Student: The target is the ribosomal silencing factor RsfS from Bacteroidota: MQGQNKPGDIINCIIEGIKEKKGEEIVKLDLKNLEQAVTDYFIICHANSNRQVDAIADHVEKNLRKQYQEHVLHKEGTSQAEWILLDYANIVVHVFKKDVRNTYKLEELWGDGELTRISDLKEQE

The starting minibinder is: MEESRRALYLFLERIRERSRRNPSRKVIDRNLRILRKMLKILEDDEEAREIIEELIREFEEMRRRR

Computed backbone of the complex, before any changes:
């Protein structure tokens, strides 16, 4: 099972799950060019309420488990849902409350990585 | 303490675990840059600051030995 899932497929599943729950300003940070980086990828987004942060993270986790049998290794932050971290080893998902995202600015901390901004899809026909 | 600190601790442990792989000077300098920026962000979190300061000292010692 492990090794059958390509990172790109997992990343796409994460991004679609975020979009389905209206997560905002989705970015992918590719860290593979950095020696001994903490992971290969960050996926980062935010929402405007703690409830929405929790809903996004829960949805992403359930989608990965159902569609790819990928189980989170470490999950932090669900109690207050200001910053939920889902650790899938080579991919780490960060779902922030907007003000907390602006405090930590992970994109700047790991600014040597390759950042891709994912366009939000609005639900239309 | 705020819940965002729990997510931070996971990062700090990941950085510590990676340092056991005999990091190059570039890795040491990158981690020091990140840790010092995190330290500036954490104004009133004494526990997190102590952990970050310990990691900074560890990487500074590694840099001196290289």

Tutor: All structures and outcomes here are computed predictions, with no experimental confirmation.

Student: What does mutating the binder's isoleucine 41 to asparagine do?

Tutor: Ile41, in the second helix, packs against target Tyr104. The modelled interface improves, making this variant the parent sequence. Asn41 hydrogen-bonds to Tyr104's backbone, which probably offers a polar partner that isoleucine cannot use.

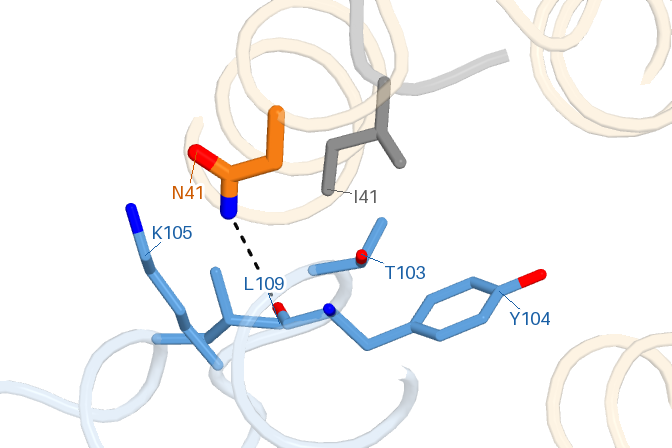
Isoleucine 41 (gray) to asparagine (orange), near target Tyr104 and Leu109 (blue). Each close-up shows one of several predicted models, with close polar atoms joined by dashes; the description keeps to bonds found in a majority of the models.

Student: And leucine 8 to phenylalanine, arginine 18 to tyrosine and methionine 38 to valine?

Tutor: In the first helix, Leu8 touches target Trp83, and Arg18 bonds to the backbone of target Ala37 and Val38. Met38 meets target Tyr104 and Leu109. The variant is far less likely to bind, by the model. No reliable placement emerges, and no single mutation can be blamed.

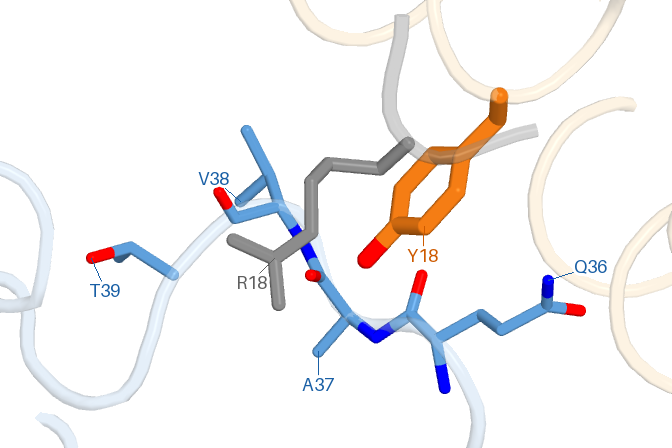
Arginine 18 to tyrosine, overlaid on the parent's pose, near target Ala37 and Val38.

Student: What about arginine 18 to lysine with serine 24 to aspartate?

Tutor: Arg18 holds that backbone, while Ser24, in a loop, hydrogen-bonds to target Glu35. Predicted binding hardly changes, so the parent stays. Lys18 only leans on target Val38 and Asp24 has no lasting partner, suggesting the old bonds are dispensable.

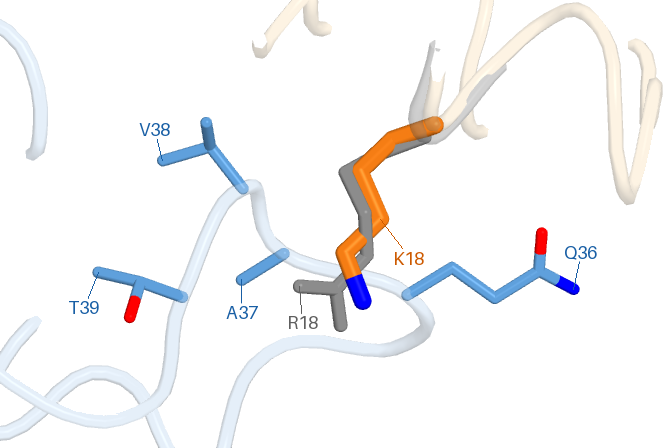
Arginine 18 to lysine, near target Ala37 and Val38.

Student: Arginine 5 to leucine, arginine 6 to threonine and phenylalanine 11 to tryptophan?

Tutor: Arg5 grazes target Tyr104, Arg6 pairs with target Glu76, and Phe11 nestles among the target's Phe42, Trp83, His94, Leu106 and Trp110. This variant underperforms badly in silico. Leu5 makes no stable contact, Thr6 loses the salt bridge, and Trp11 hydrogen-bonds to His94 but leaves both target tryptophans. Lost charge or added bulk could be responsible.

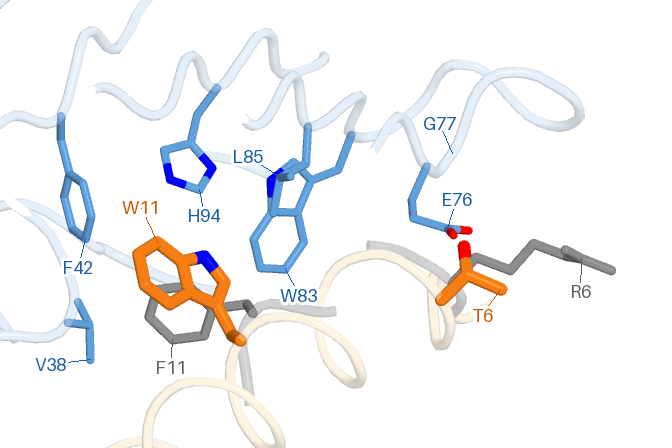
Phenylalanine 11 to tryptophan and arginine 6 to threonine, near target Phe42, Glu76 and His94.

Student: Arginine 18 to glutamine alone?

Tutor: Arg18 lies against target Ala37 and Val38. The mutation is computed to be neutral and is left behind. Gln18 bonds to target Gln36's backbone instead, so this loop apparently needs no positive charge here.

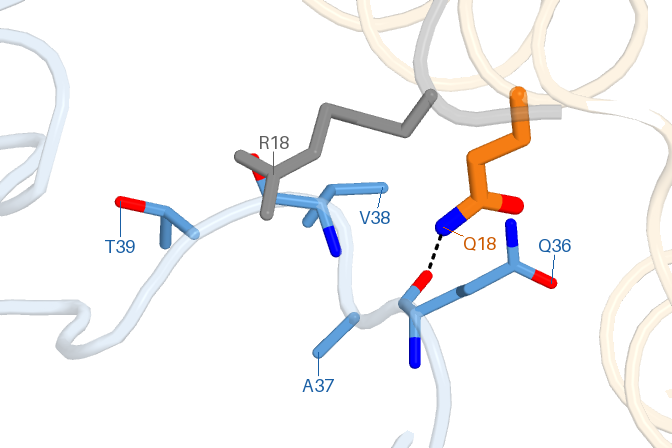
Arginine 18 to glutamine, near target Gln36, Ala37 and Val38.

Student: How does leucine 8 to methionine fare?

Tutor: Leu8 rests on target Trp83. The variant is predicted to bind much more weakly. Met8 reaches both Trp83 and target Tyr104, while binder Leu10 loses target His74. Leucine's shape may seat the helix better, though the contacts hardly explain so large a drop.

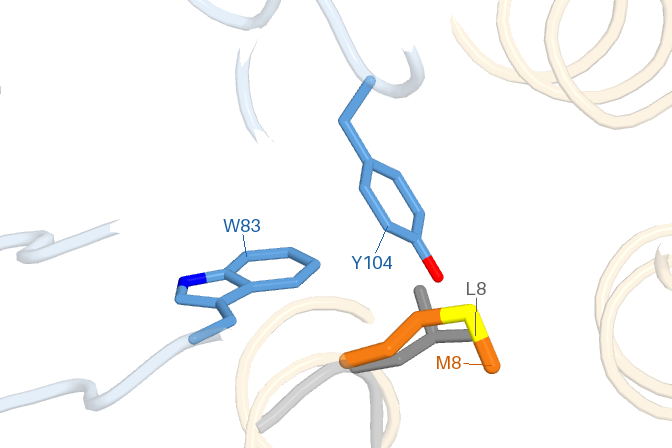
Leucine 8 to methionine, near target Trp83 and Tyr104.

Student: Leucine 8 to alanine, arginine 30 to glutamine and alanine 48 to isoleucine?

Tutor: Leu8 meets target Trp83, Arg30 bonds to the backbone of target Glu35 and Gln36, and Ala48, in the third helix, brushes target Tyr104. The modelled interface deteriorates sharply. Ala8 touches Trp83 and Tyr104, Ile48 remains peripheral, and Gln30 loses its hold. Both the smaller side chain at 8 and the missing bonds are plausible causes.

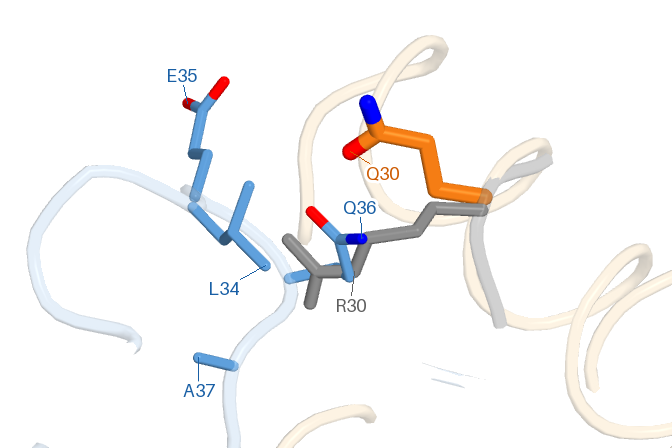
Arginine 30 to glutamine, near target Glu35 and Gln36.

Student: What happens with arginine 14 to lysine?

Tutor: Arg14 forms a salt bridge with target Asp87, touches target Val92, and bonds to the backbone of target Val38 and Ala89. The variant outperforms the parent in silico and replaces it. Lys14 gives up the backbone bonds but keeps the bridge and packs against Val38 and Val92. Its slimmer tip may fit more easily between the valines.

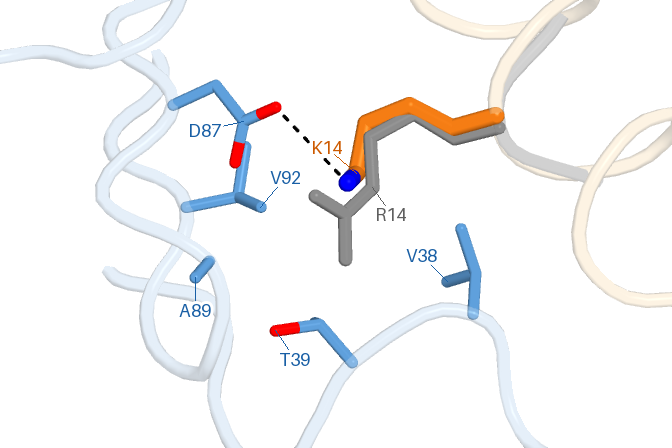
Arginine 14 to lysine, near target Val38, Asp87 and Val92.

Student: Leucine 8 to tyrosine, leucine 10 to isoleucine and isoleucine 15 to valine?

Tutor: On the target, Leu8 contacts Trp83, Leu10 spans His74, Glu76 and Leu85, and Ile15 meets Val38. Together the mutations are computed to be very unfavorable. Tyr8 adds Tyr104, Val15 retains Val38, and Ile10 keeps only Leu85. The binder shifts and its Phe11 loses several partners, suggesting this helix face is sensitive to shape.

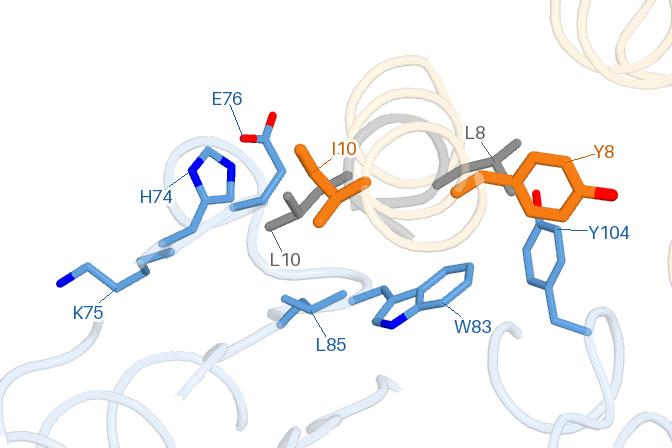
Leucine 10 to isoleucine and leucine 8 to tyrosine, near target His74, Trp83 and Leu85.

Student: Alanine 7 to threonine?

Tutor: Ala7 sits against target Trp83. By the model, the variant is less likely to bind. Thr7 adds a hydrogen bond to Trp83's backbone and packing on target Leu85, but binder Met38 loses target Tyr104. A larger residue here may nudge the helices out of position.

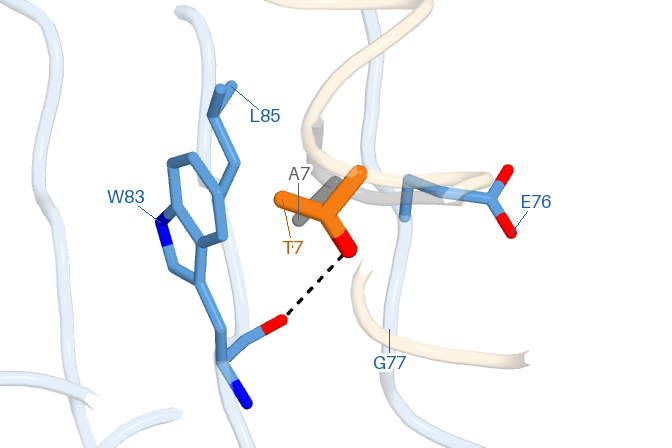
Alanine 7 to threonine, near target Trp83 and Leu85.

Student: Glutamate 3 to threonine, serine 4 to glutamine and isoleucine 34 to valine?

Tutor: Glu3 hydrogen-bonds to target Ser79, Ser4 skims target Gln80 and Glu82, and Ile34 packs on target Leu109 and Trp110. The variant performs about equally in silico, so the parent stands. Thr3 loses the bond, Gln4 settles against Gln80, and Val34 keeps both partners. These positions seem tolerant, unless the effects cancel.

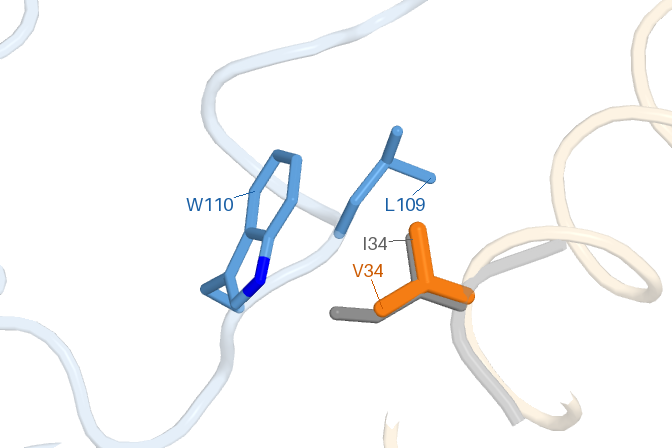
Isoleucine 34 to valine, near target Leu109 and Trp110.

Student: Serine 4 to methionine, arginine 18 to alanine and lysine 37 to glutamine?

Tutor: Ser4 lightly touches target Gln80 and Glu82, Arg18 bonds to target Ala37's backbone, and Lys37 lies on target Leu109. Predicted to bind more tightly, this variant becomes the parent. Met4 packs against Gln80, Ala18 against target Val38, and Gln37 still against Leu109. Added nonpolar packing may help, but the credit cannot be divided.

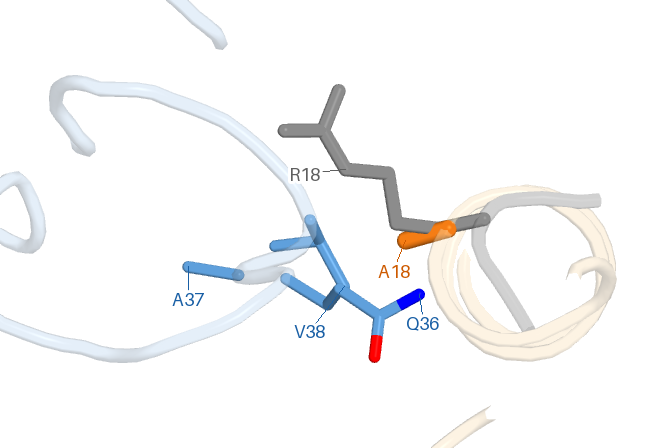
Arginine 18 to alanine, near target Ala37 and Val38.

Student: And alanine 7 to tyrosine?

Tutor: Ala7 still faces target Trp83. The mutation is computed to be strongly unfavorable. Tyr7 keeps Trp83 and extends to target Glu76 and Gly77. Since threonine also does worse, the likely reason is a lack of room against the target's strand.

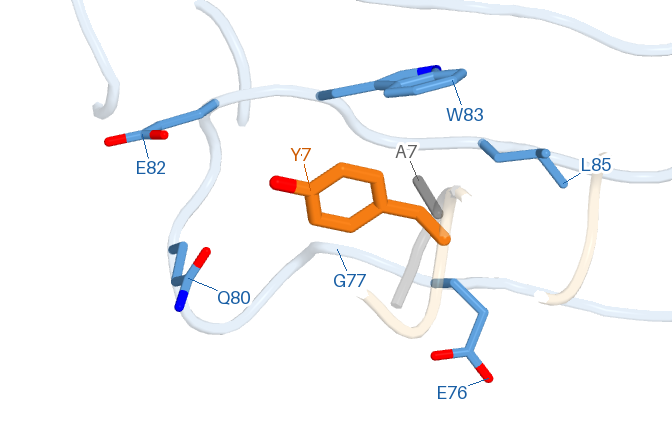
Alanine 7 to tyrosine, near target Glu76, Gly77 and Trp83.

Student: Methionine 4 to threonine, leucine 8 to tryptophan and serine 24 to lysine?

Tutor: Their respective target partners are Gln80, Trp83 and Glu35. The variant is far less likely to bind, by the model. Thr4 moves to target Ser79, Trp8 meets Trp83 and target Tyr104, and Lys24 scarcely reaches Glu35. Binder Arg6 also loses its salt bridge. Trp8 is a suspect, since every variant replacing Leu8 does poorly, but it is not isolated here.

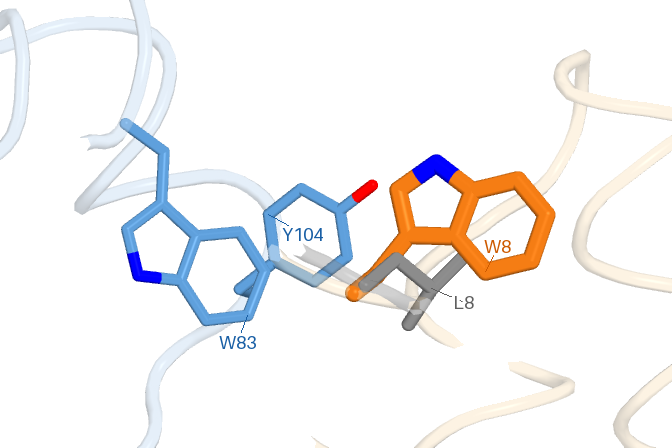
Leucine 8 to tryptophan, near target Trp83 and Tyr104.

Student: Leucine 10 to glutamate with arginine 30 to tyrosine?

Tutor: Leu10 covers target His74, Glu76 and Leu85, while Arg30 grips the backbone of target Glu35 and Gln36. Predicted binding is far weaker, with no dependable docking arrangement. Glu10 would put negative charge beside Glu76, and Tyr30 probably cannot reproduce arginine's bonds. Either could be costly.

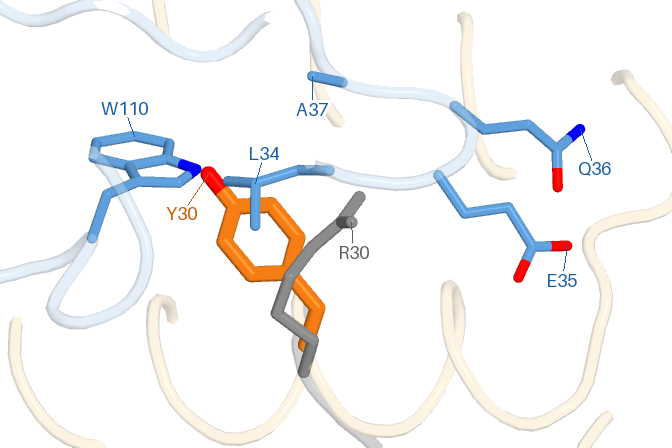
Arginine 30 to tyrosine, overlaid on the parent's pose, near target Glu35 and Gln36.

Student: Methionine 4 to arginine with phenylalanine 11 to leucine?

Tutor: Met4 touches target Gln80, and Phe11 occupies the largely aromatic patch around target Phe42, Trp83 and Trp110. The modelled interface improves, and both mutations enter the parent. Arg4 keeps Gln80 and adds a salt bridge to target Glu82. Leu11 touches just the tryptophans, while binder Ile15 gains Trp110. The new charge pair or an easier fit could explain the gain.

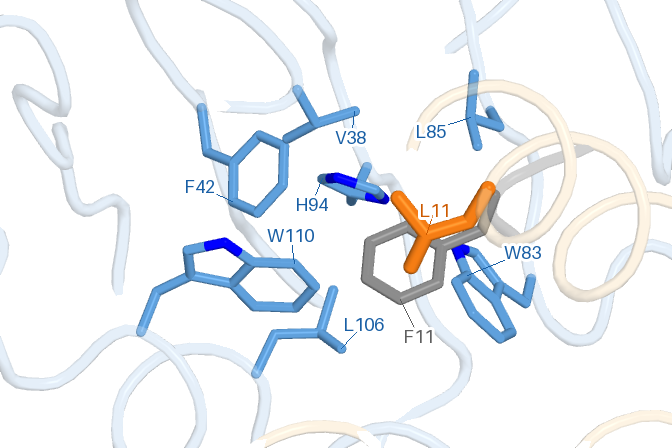
Phenylalanine 11 to leucine, near target Phe42, Trp83 and Trp110.

Student: What about arginine 4 to methionine with leucine 42 to valine?

Tutor: Arg4 contacts target Gln80 and Glu82, and Leu42, in a loop, rests on target Tyr104. Predicted binding is essentially unchanged, and the parent is kept. Met4 retains Gln80 without the salt bridge, and Val42 retains Tyr104. This hints that Leu11 matters more than Arg4, although Val42 clouds the comparison.

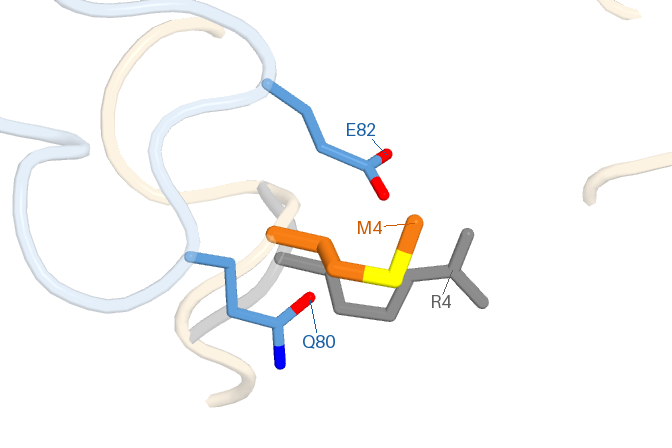
Arginine 4 to methionine, near target Gln80 and Glu82.

Student: Lysine 14 to arginine with arginine 21 to leucine?

Tutor: Lys14 contacts target Asp87 and Val92, and Arg21 bonds through its own backbone to target Gln36. The variant is about as likely to bind, by the model, and is not adopted. Arg14 keeps the Asp87 salt bridge and regains its backbone bonds, while Leu21 preserves a bond that needs no particular side chain. The contacts do not explain why lysine's earlier advantage fails to show.

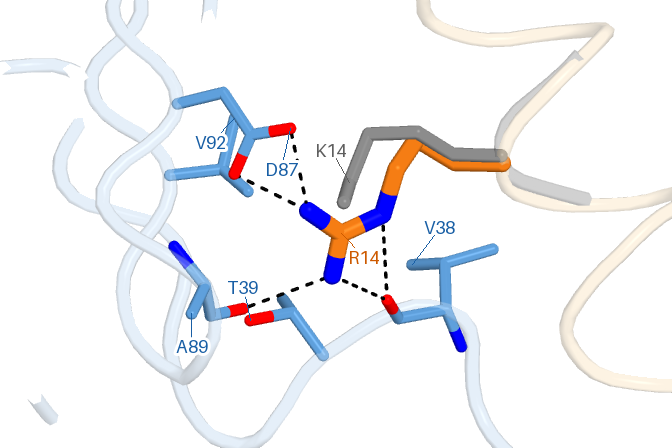
Lysine 14 to arginine, near target Val38, Asp87 and Ala89.

Student: Which design comes out best?

Tutor: The current parent, carrying Arg4, Leu11, Lys14, Ala18, Gln37 and Asn41. It has a confidently modelled interface and is predicted to bind far more tightly than the start: MEERRRALYLLLEKIREASRRNPSRKVIDRNLRILRQMLKNLEDDEEAREIIEELIREFEEMRRRR

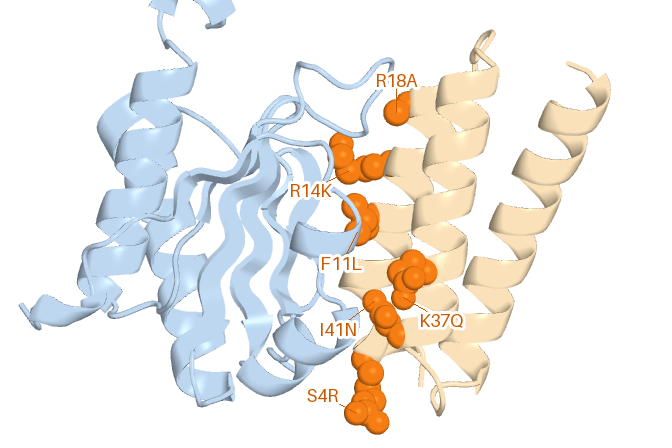
The final complex, with the target pale blue, the binder pale orange and side chains that differ from the start as orange spheres.

Student: So what does this target want from a binder?

Tutor: The predictions favor a closely fitted nonpolar face on the first helix: tiny Ala7 and Leu8 against target Trp83, Leu10 over target His74 and Leu85, and probably leucine at 11 against target Trp83 and Trp110. Binder positions 34 and 38 add nonpolar packing around target Leu109.

Around that core, they favor a positive residue at 14, perhaps preferably lysine, for target Asp87, and Asn41 for target Tyr104's backbone. Arg6, facing target Glu76, and Arg30, holding the backbone of target Glu35 and Gln36, look worth keeping, though neither is changed alone. Positions 4 and 18 accept several side chains.

The predictions argue against enlarging Ala7 or replacing Leu8 and, less certainly, against tryptophan at 11 or an acid at 10. Extra contacts do not reliably make up for a poorer fit.